# Side-chain substitutions in a nanobody against a Wallemia adenylate kinase homolog

The target is the adenylate kinase isoenzyme 6 homolog from the fungus Wallemia, or possibly one domain of it. Its site is a largely helical surface where glutamates lie among aromatic and aliphatic side chains.

Target sequence: MSKRNLPNILITGTPGTGKTTLSQSILESLNRASDQQNQFKHISIGDLVKQKDLHNGYNNEWQCYDVDDDKILDELESTIESGGNILDWHCSEIFPENWLDLVIVLRCDHQVLYQRLEDRGYKSEKIQENNDAEIFGECLHEALEAFPNPGQVVELQSEEIENLESNLERFTLWLDNWKSNNS

Starting nanobody (VHH) sequence: QVQLQESGGGLVQPGGSLRLSCSASGSLSSFNIVGWYRQALGKQRELVANIYNDDITKYIDSVKGRFTISRDNAKNMVYLQMNSLKPEDTAVYFCNAASFDRRYHRIIENYWGQGTQVTVSS

Here is the predicted structure of the unmutated complex.
């Protein structure tokens, strides 16, 4: 496919694992005001769905919106071609394999996750559903199934501030290697 | 509705081996997540290993390289081969089968067995 000057990264994981925090931290670490050629941007798919109504209404049985994957992909198609995108979403399988150079799956101990979701004000039923999904490792399995190339999926812990610092360091090393191999 | 029954637990010396079995009363192939969990006295239930319908496996770090999960869909059986057992592996072990709906990010079926005791004692 076409060669990108900057990679596309998906940060995925169960709600509450810190996807947005890592995405924003990477963005702050890498972007320089004077260098548009190396500029990254963060795309929260959850925000995009709401802002652009990328759904087919509300599902009363499951008490959630029916997110429309095709609308999401259509909205992102031209943006993906330019590279330098940090996508943040809990569902990884919707993205074509060749759109993403790296898929980061954030993991969180289920007791820590429970507390984070409670602090967000989630109802206990919704907390339990997300906590069970994390216990079962569903986001990780989804990513491994959708992105089988060795090294494309990376599992990172996201429980403590030291994890964030380590995760930023690991990402920086990955990016340096990617640029070296794709320049 | 599916019923799960574990077997193969027991008392074993440190460094020994056990093979746990879980029989299902229905088709295991209809579940995309099958696994083993354990609960030590006074502790919360924790994951040990999962096997998914595409045969990807995941293990917690403390059992990696020592435990192997496998499944036989034709016999509706799930197994956990436990080698190099340690006293900290002492727990009740539970078989689990679950289905996940990715469209709604929800668990739609979730079944547990009654458990089988594993005791590792010197």
């Amino acid at each position: 496919m076409s060669k990108r000057n900057l990679p596309n990264i998906l940060i995925t994981g169960t709600p509450g694992t810190g996807k947005t925090t890592l995405s924003q931290s990477i963005l702050e670490s890498l972007n320089r005001a004077s260098d548009q050629q190396n500029q990254f941007k963060h795309i929260s798919i959850g925000d995009l769905v709401k802002q652009k109504d990328l759904h087919n209404g509300y599902n009363n049985e499951w008490q959630c919106y029916d997110v429309d994957d095709d609308k999401i992909l259509d909205e992102l198609e031209s943006t993906i071609e330019s590279g330098g995108n940090i996508l943040d979403w809990h569902c990884s399988e919707i993205f074509p394999e060749n759109w993403l150079d790296l898929v980061i799956v954030l993991r969180c101990d289920h007791q820590v996750l429970y507390q984070r979701l409670e602090d967000r004000g989630y109802k206990s039923e919704k907390i339990q559903e997300n906590n069970d999904a994390e216990i079962f490792g569903e986001c990780l399995h989804e990513a491994l199934e959708a992105f089988p190339n060795p090294g494309q999926v990376v599992e990172l812990q996201s429980e403590e501030i030291e994890n964030l610092e380590s995760n930023l360091e690991r990402f920086t090393l990955w990016l340096d290697n990617w640029k070296s191999n794709n320049s | 509705q599916v019923q799960l029954q574990e077997s193969g637990g027991g008392l074993v010396q440190p460094g020994g081996s056990l093979r746990l079995s879980c029989s299902a009363s229905g088709s295991l192939s209809s579940f995309n997540i099958v696994g083993w969990y354990r609960q030590a006295l006074g502790k919360q239930r924790e994951l040990v290993a999962n096997i998914y319908n595409d045969d990807i496996t995941k293990y917690i770090d403390s059992v990696k390289g020592r435990f192997t999960i496998s499944r036989d869909n034709a016999k509706n059986m799930v197994y956990l081969q436990m080698n190099s057992l340690k006293p900290e592996d002492t727990a009740v072990y539970f078989c689990n089968a679950a289905s996940f709906d990715r469209r709604y990010h929800r668990i739609i079926e979730n079944y547990w067995g009654q458990g089988t005791q594993v005791t590792v004692s010197s």

Numbering is sequential along each chain and follows no antibody scheme. Every structure here is predicted, and every binding outcome is inferred from those structures rather than measured. Each trial alters the incumbent, the best binder so far, and its substitutions carry forward only if it scores above that design.

## 1. Aspartate 101 to asparagine

Binder Asp101, in CDR3, has no stable contact with the target. Replacing it with asparagine leaves predicted binding essentially unchanged, and the starting design remains the incumbent. Asn101 grazes target Trp62, while binder Arg102 loses its salt bridge to target Glu142. The charge at position 101 appears to matter little.

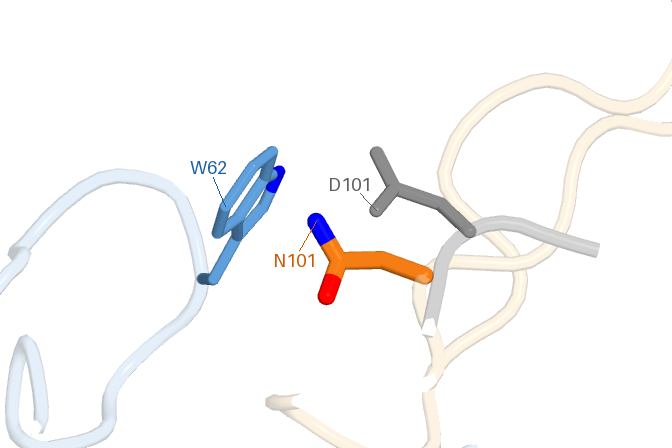
Aspartate 101 to asparagine beside target Trp62, with the old side chain gray, the new one orange and the target blue. Here and below, any dashes link polar atoms that lie close in one sampled model; only those that persist from model to model count as bonds in the text.

## 2. Phenylalanine 100 to isoleucine

In CDR3, Phe100 rests against target Ala133 and Glu138. The isoleucine variant scores about level with the incumbent and is not kept. Ile100 holds the same partners and adds target Phe136, suggesting that a branched aliphatic group can stand in for the ring.

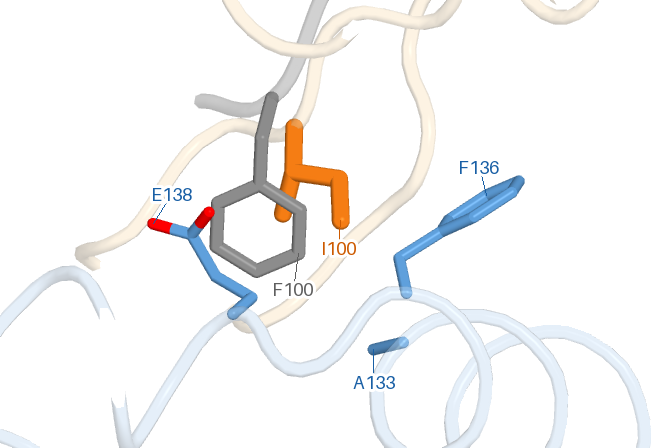
Phenylalanine 100 to isoleucine, with target Ala133, Phe136 and Glu138.

## 3. Glutamate 109 to alanine

Glu109 of CDR3 makes no persistent contact with the target. With alanine in its place, predicted binding is improved, and the variant becomes the incumbent. Ala109 makes no such contact either, so direct interactions do not explain the gain. Removing a negative charge may ease longer-range repulsion from this acidic site.

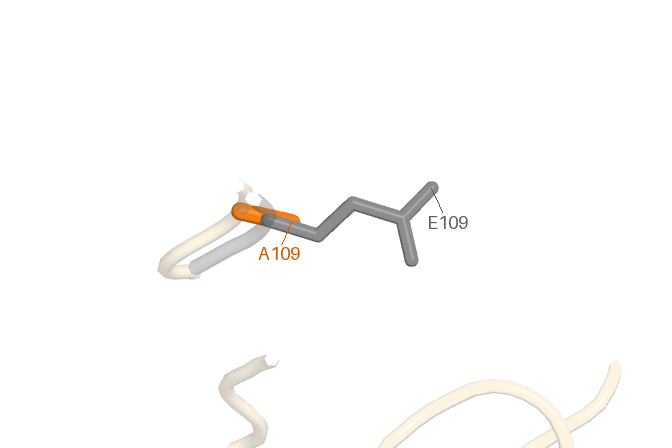
Glutamate 109 to alanine, with no target residue near enough to be drawn.

## 4. Lysine 58 to isoleucine

Lys58, in CDR2, lies against target Leu140 and forms a salt bridge with target Glu155, but also sits near the positive charge of target Arg107. Predicted affinity rises sharply with isoleucine, and the substitution is carried forward.

Ile58 packs against target Leu140, His141 and Leu144. Elsewhere, binder Ile56 gains contact with target Glu145, binder Tyr104 hydrogen-bonds to target Asn59, and binder Arg106 to the backbone of target Trp62. A nonpolar side chain probably suits the leucine patch and relieves charge repulsion, together outweighing the lost salt bridge.

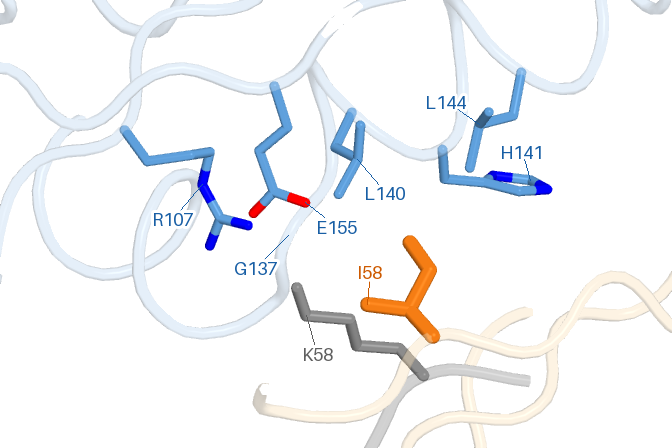
Lysine 58 to isoleucine, with target Arg107, Leu140, His141, Leu144 and Glu155.

## 5. Isoleucine 56 to leucine

Ile56 of CDR2 sits on target His141, Leu144 and Glu145. Its isomer leucine comes out behind in the prediction, so isoleucine stays. Leu56 touches the same residues, but binder Ile58 loses contact with target Leu144. New packing by CDR3 on target His90 and Trp62 does not compensate. Moving the branch point of the side chain may disturb how positions 56 and 58 share the helix surface.

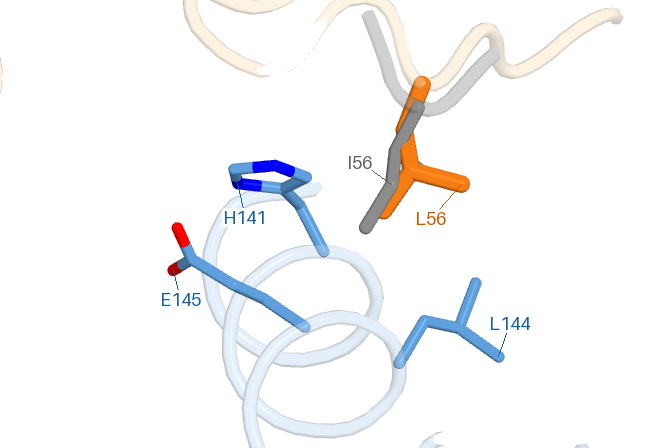
Isoleucine 56 to leucine, with target His141, Leu144 and Glu145.

## 6. Isoleucine 108 to threonine

In the incumbent, CDR3 residue Ile108 only brushes target Trp62. Threonine makes no appreciable difference to predicted binding and is not adopted. Its contact with the tryptophan is equally marginal, which may be why a smaller, more polar group is tolerated.

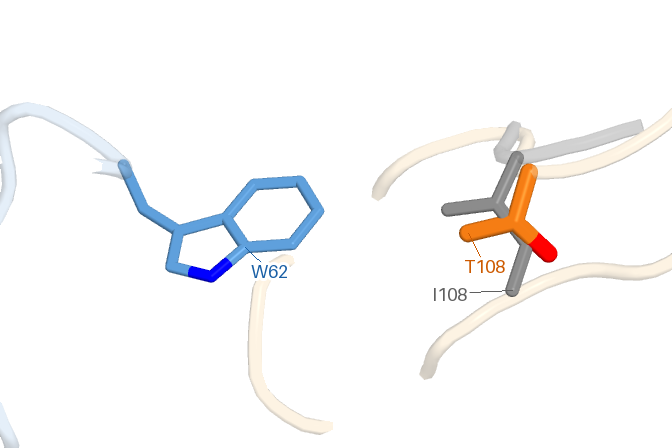
Isoleucine 108 to threonine, with target Trp62.

## 7. Asparagine 50 to glycine and arginine 102 to lysine

Asn50 in CDR2 hydrogen-bonds to the backbone of target Phe136. Arg102 in CDR3 forms salt bridges with target Glu93, Glu138, Glu142 and Glu145, and a hydrogen bond with target His141. With glycine and lysine at these respective positions, the design is far less likely to bind, by the model, and is discarded.

The variant cannot be placed reliably on the target, so its contacts are unknown. Glycine removes a hydrogen-bonding amide and lysine offers fewer donors than arginine, but this trial cannot separate their effects.

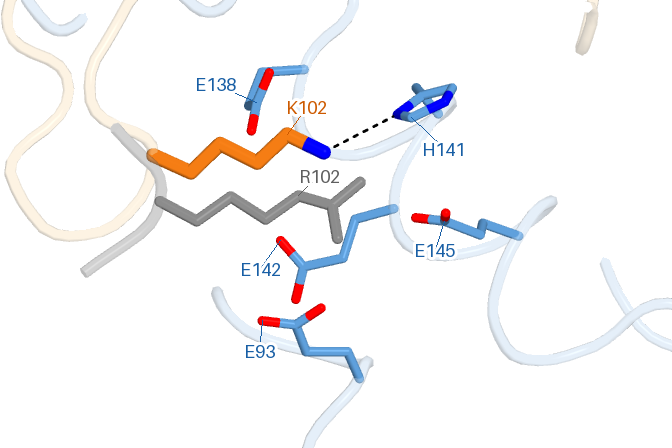
Arginine 102 to lysine, one of the paired substitutions, with target Glu93, Glu138, His141, Glu142 and Glu145.

## 8. Isoleucine 33 to proline

Ile33, in CDR1, is among the binder residues surrounding target Phe136. The proline variant scores far below the incumbent and is dropped. Pro33 has no stable target contact, binder Asn96 also parts from target Phe136, and framework Gln44 leaves target Gln111. Proline restricts the backbone and lacks an amide hydrogen, so it may distort the surrounding surface as well as remove hydrophobic packing.

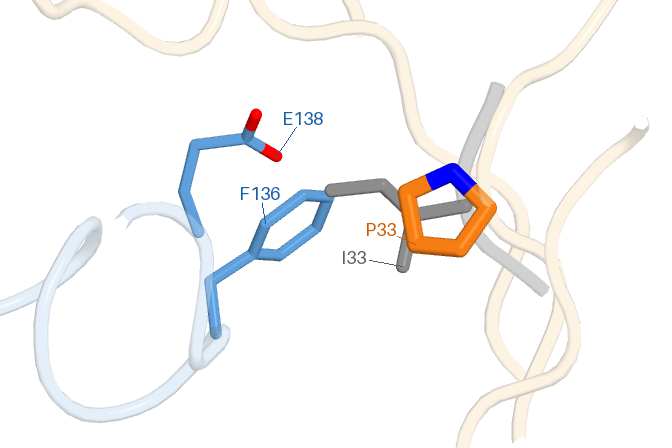
Isoleucine 33 to proline, with target Phe136 and Glu138.

## 9. Arginine 102 to lysine

This trial changes only binder Arg102, which engages the target's glutamate cluster and His141. Predicted affinity falls steeply with lysine, and arginine is retained.

Lys102 keeps salt bridges only to target Glu93 and Glu145, and binder His105 loses its contacts with target Asn130 and Ala133. Positive charge alone seems insufficient, probably because arginine's broad guanidinium group can reach more partners at once. This substitution could account for the outcome of trial 7, leaving the effect of binder Gly50 unresolved.

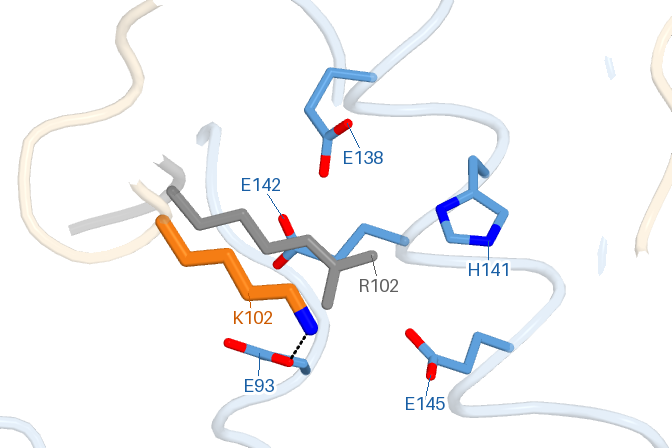
Arginine 102 to lysine, with target Glu93, Glu138, His141, Glu142 and Glu145.

## 10. Isoleucine 56 to arginine

Arginine replaces CDR2 residue Ile56, which covers target His141, Leu144 and Glu145. Predicted binding is greatly reduced, and the incumbent stands. Arg56 retains those neighbors and adds a hydrogen bond to the backbone of target Leu144, so the contacts alone do not explain the loss. It forms no salt bridge with target Glu145, and a long, charged chain may fit this spot less well than a compact, nonpolar one.

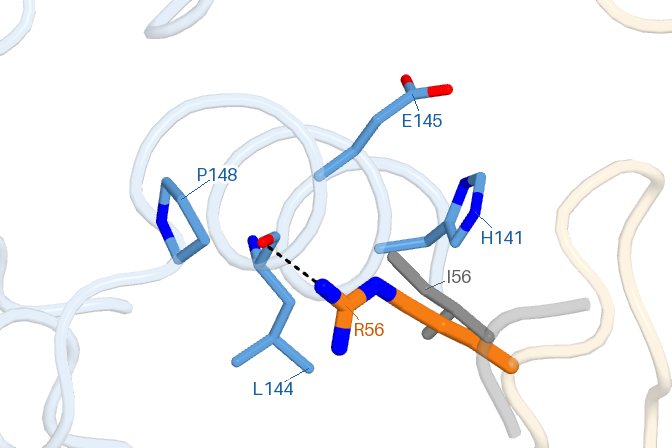
Isoleucine 56 to arginine, with target His141, Leu144, Glu145 and Pro148.

## 11. Tyrosine 52 to glutamine

Tyr52 of CDR2 hydrogen-bonds to the backbone of target Phe136 and leans on target His141. The glutamine variant scores below the incumbent and is set aside.

Gln52 still touches the histidine but hydrogen-bonds to target Glu138 instead. Binder Asn50 takes over from binder Asp54 at target His141, and binder Asn53 bonds to target Glu145. In this design, the rearranged polar network apparently does not repay the interactions it replaces.

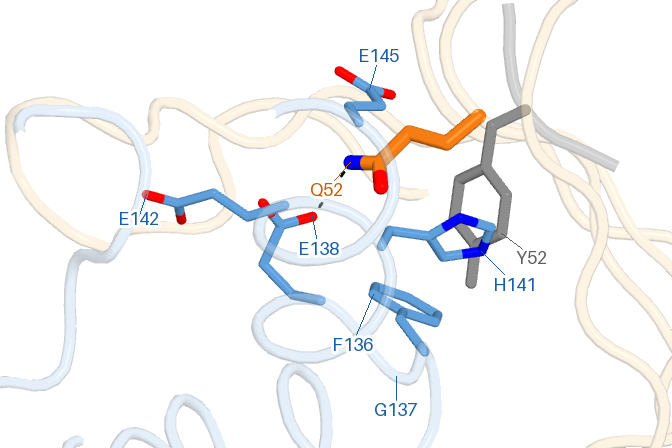
Tyrosine 52 to glutamine, with target Phe136, Glu138, His141 and Glu145.

## 12. Aspartate 54 to phenylalanine

Asp54, in CDR2, packs against and hydrogen-bonds to target His141, although it lies near the like charge of target Glu145. Phenylalanine comes out far behind in the prediction and is not kept. Phe54 rests on the glutamate and no longer engages the histidine. Losing that hydrogen bond while adding a bulky ring probably costs more than relieving the repulsion gains.

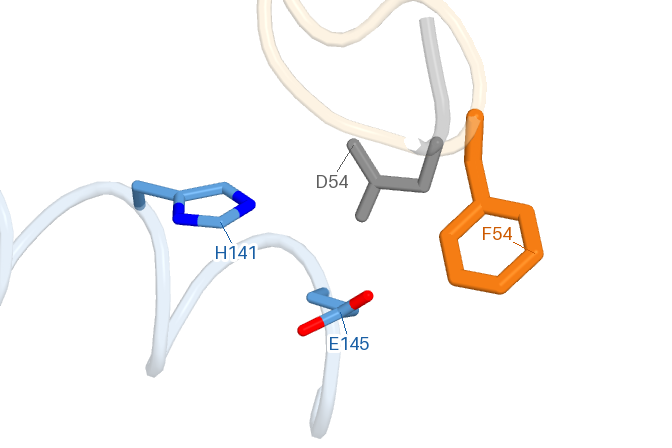
Aspartate 54 to phenylalanine, with target His141 and Glu145.

## 13. Tyrosine 52 to tryptophan and phenylalanine 100 to isoleucine

Tyr52 in CDR2 contacts target His141 and the backbone of target Phe136, while Phe100 in CDR3 meets target Ala133 and Glu138. With tryptophan and isoleucine in their places, predicted binding is improved, and both enter the incumbent.

Trp52 gives up the backbone hydrogen bond and lies across target Glu138 and His141, while Ile100 touches target Phe136 and Glu138. Binder His105 gains packing and a hydrogen bond with that glutamate. Binder Arg102 loses its salt bridges to target Glu93 and Glu138, and binder Ile58 leaves target Leu144. Ile100 was neutral in trial 2, which hints at the tryptophan or the combination, but that test used an earlier design and Trp52 is not introduced alone.

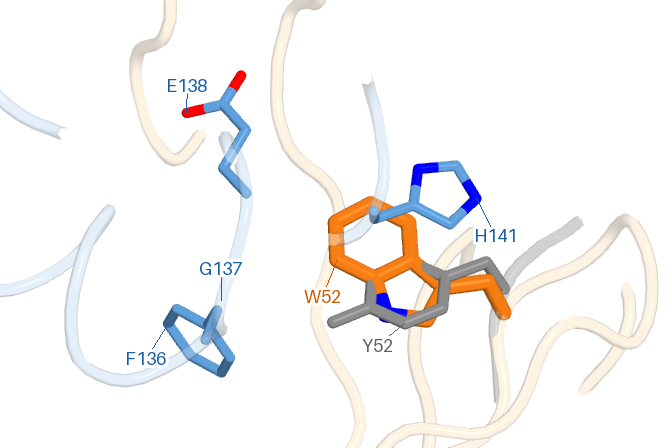
Tyrosine 52 to tryptophan, one of the paired substitutions, with target Phe136, Gly137, Glu138 and His141.

## 14. Asparagine 110 to serine

Asn110 of CDR3 makes only glancing contact with target Phe136. Predicted affinity holds roughly steady with serine, and the incumbent is retained. The shorter Ser110 has no lasting target contact, implying that the original one contributes little.

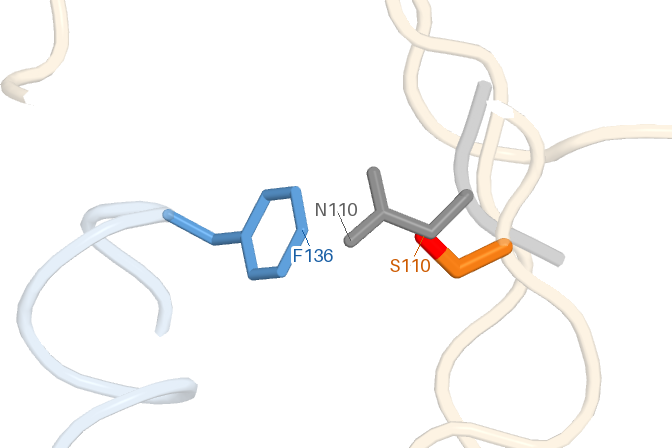
Asparagine 110 to serine, with target Phe136.

## 15. Isoleucine 107 to threonine

Binder Ile107, in CDR3, packs against target Asp132 and Phe136. The threonine variant is about as likely to bind, by the model, and is not carried forward. Thr107 only skims those residues, while binder Arg102 regains its salt bridge to target Glu93. Either the changes offset each other or this packing is dispensable.

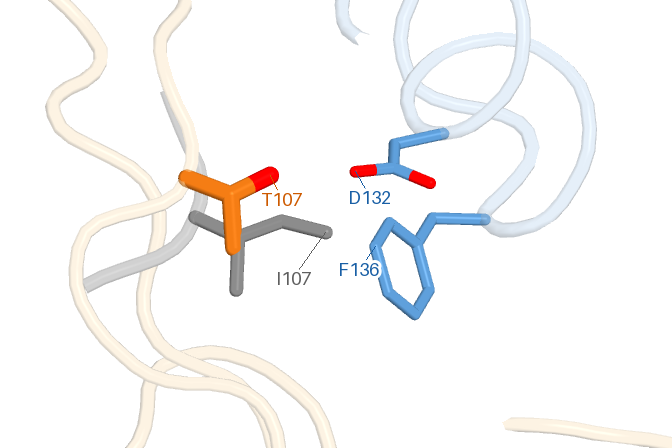
Isoleucine 107 to threonine, with target Asp132 and Phe136.

## 16. Tryptophan 52 to serine

Serine removes the large CDR2 ring that covers target Glu138 and His141. Predicted binding is about unchanged, and Trp52 stays.

Ser52 touches target His141 and hydrogen-bonds to target Glu145. Binder Ile33 shifts from target Phe136 to His141, and binder Asn50 again replaces Asp54 at that histidine. A ring at position 52 therefore appears optional. Glutamine produces a similar rearrangement with a poorer result in an earlier design, a difference the contacts do not clearly explain.

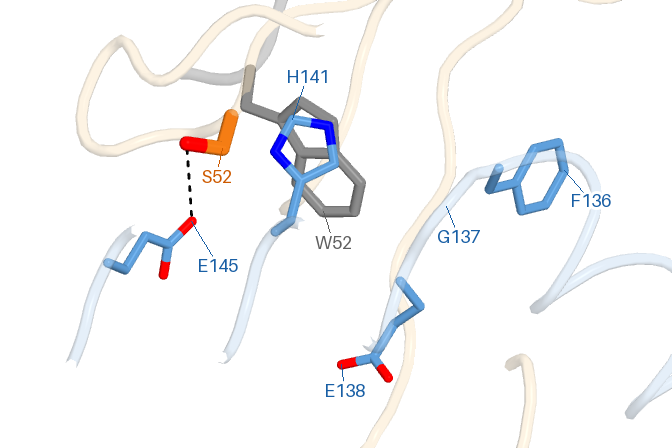
Tryptophan 52 to serine, with target Phe136, Glu138, His141 and Glu145.

## 17. Isoleucine 100 to lysine and histidine 105 to tyrosine

Both positions lie in CDR3, where Ile100 contacts target Phe136 and Glu138, and His105 packs against and hydrogen-bonds to that glutamate. Predicted affinity falls with the pair, and neither substitution is kept.

Lys100 retains only target Glu138, without forming a salt bridge. Tyr105 leaves that residue and just grazes target Glu129, which loses its salt bridge to binder Arg106. Lost nonpolar packing and lost polar bonds may both contribute, and neither substitution can be singled out.

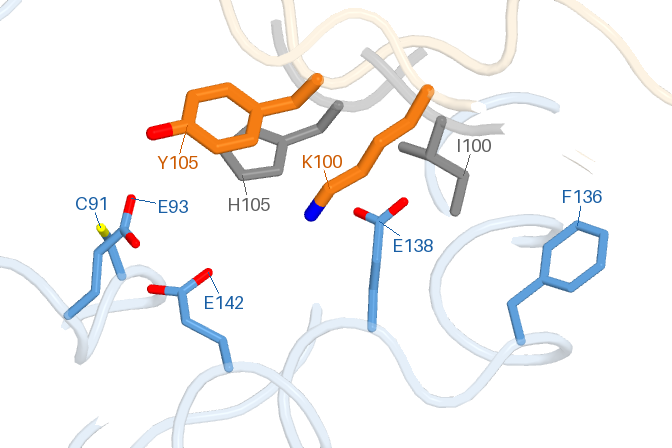
Isoleucine 100 to lysine and histidine 105 to tyrosine, with target Cys91, Glu93, Phe136, Glu138 and Glu142.

## 18. Isoleucine 56 to asparagine

Ile56 in CDR2 still spans target His141, Leu144 and Glu145. The asparagine variant scores far below the incumbent and is rejected. Asn56 reaches only the histidine, although binder Asp54 now touches target Glu145 and binder Arg102 pairs with target Glu93. Taken with leucine and arginine, this suggests that the position depends on both the shape and the hydrophobicity of isoleucine.

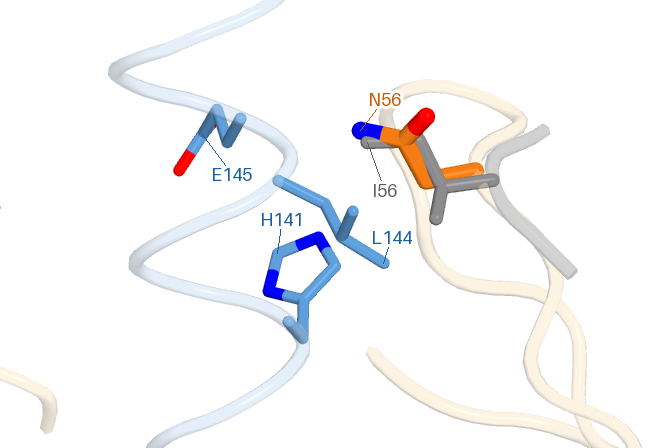
Isoleucine 56 to asparagine, with target His141, Leu144 and Glu145.

## Final design and interface preferences

The best design is the incumbent from trial 13. It combines tyrosine 52 to tryptophan, lysine 58 to isoleucine, phenylalanine 100 to isoleucine and glutamate 109 to alanine. Its predicted binding is greatly improved over the start, and its interface is modelled with confidence.

Final sequence: QVQLQESGGGLVQPGGSLRLSCSASGSLSSFNIVGWYRQALGKQRELVANIWNDDITIYIDSVKGRFTISRDNAKNMVYLQMNSLKPEDTAVYFCNAASIDRRYHRIIANYWGQGTQVTVSS

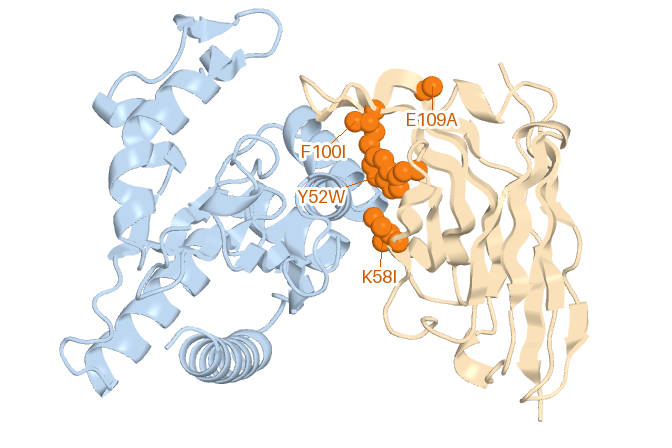
The final complex, with the target pale blue, the binder pale orange and side chains that differ from the start as orange spheres.

The predictions favor compact, nonpolar side chains against the target helix bearing Leu140, His141 and Leu144, specifically isoleucine at binder positions 56 and 58. They also favor enclosing target Phe136, here with binder Ile33, Tyr37, Asn96, Ala98 and Ile100, while binder Asn50 bonds to its backbone. Among polar residues, the favored binder has Arg102 facing the target's glutamates, Asp54 beside target His141, and alanine rather than glutamate at position 109. Tryptophan and serine fare similarly at binder position 52 alongside Ile100, and positions 101, 107, 108 and 110 tolerate the small polar replacements tried.

The predictions argue against leucine, arginine or asparagine at binder position 56, lysine at 58 or 102, proline at 33 and phenylalanine at 54. Glutamine at 52 and the pairing of Lys100 with Tyr105 are also disfavored in the designs tested. Although the site is acidic, positive charge is not favored everywhere, and its leucine patch is predicted to prefer a close hydrophobic fit.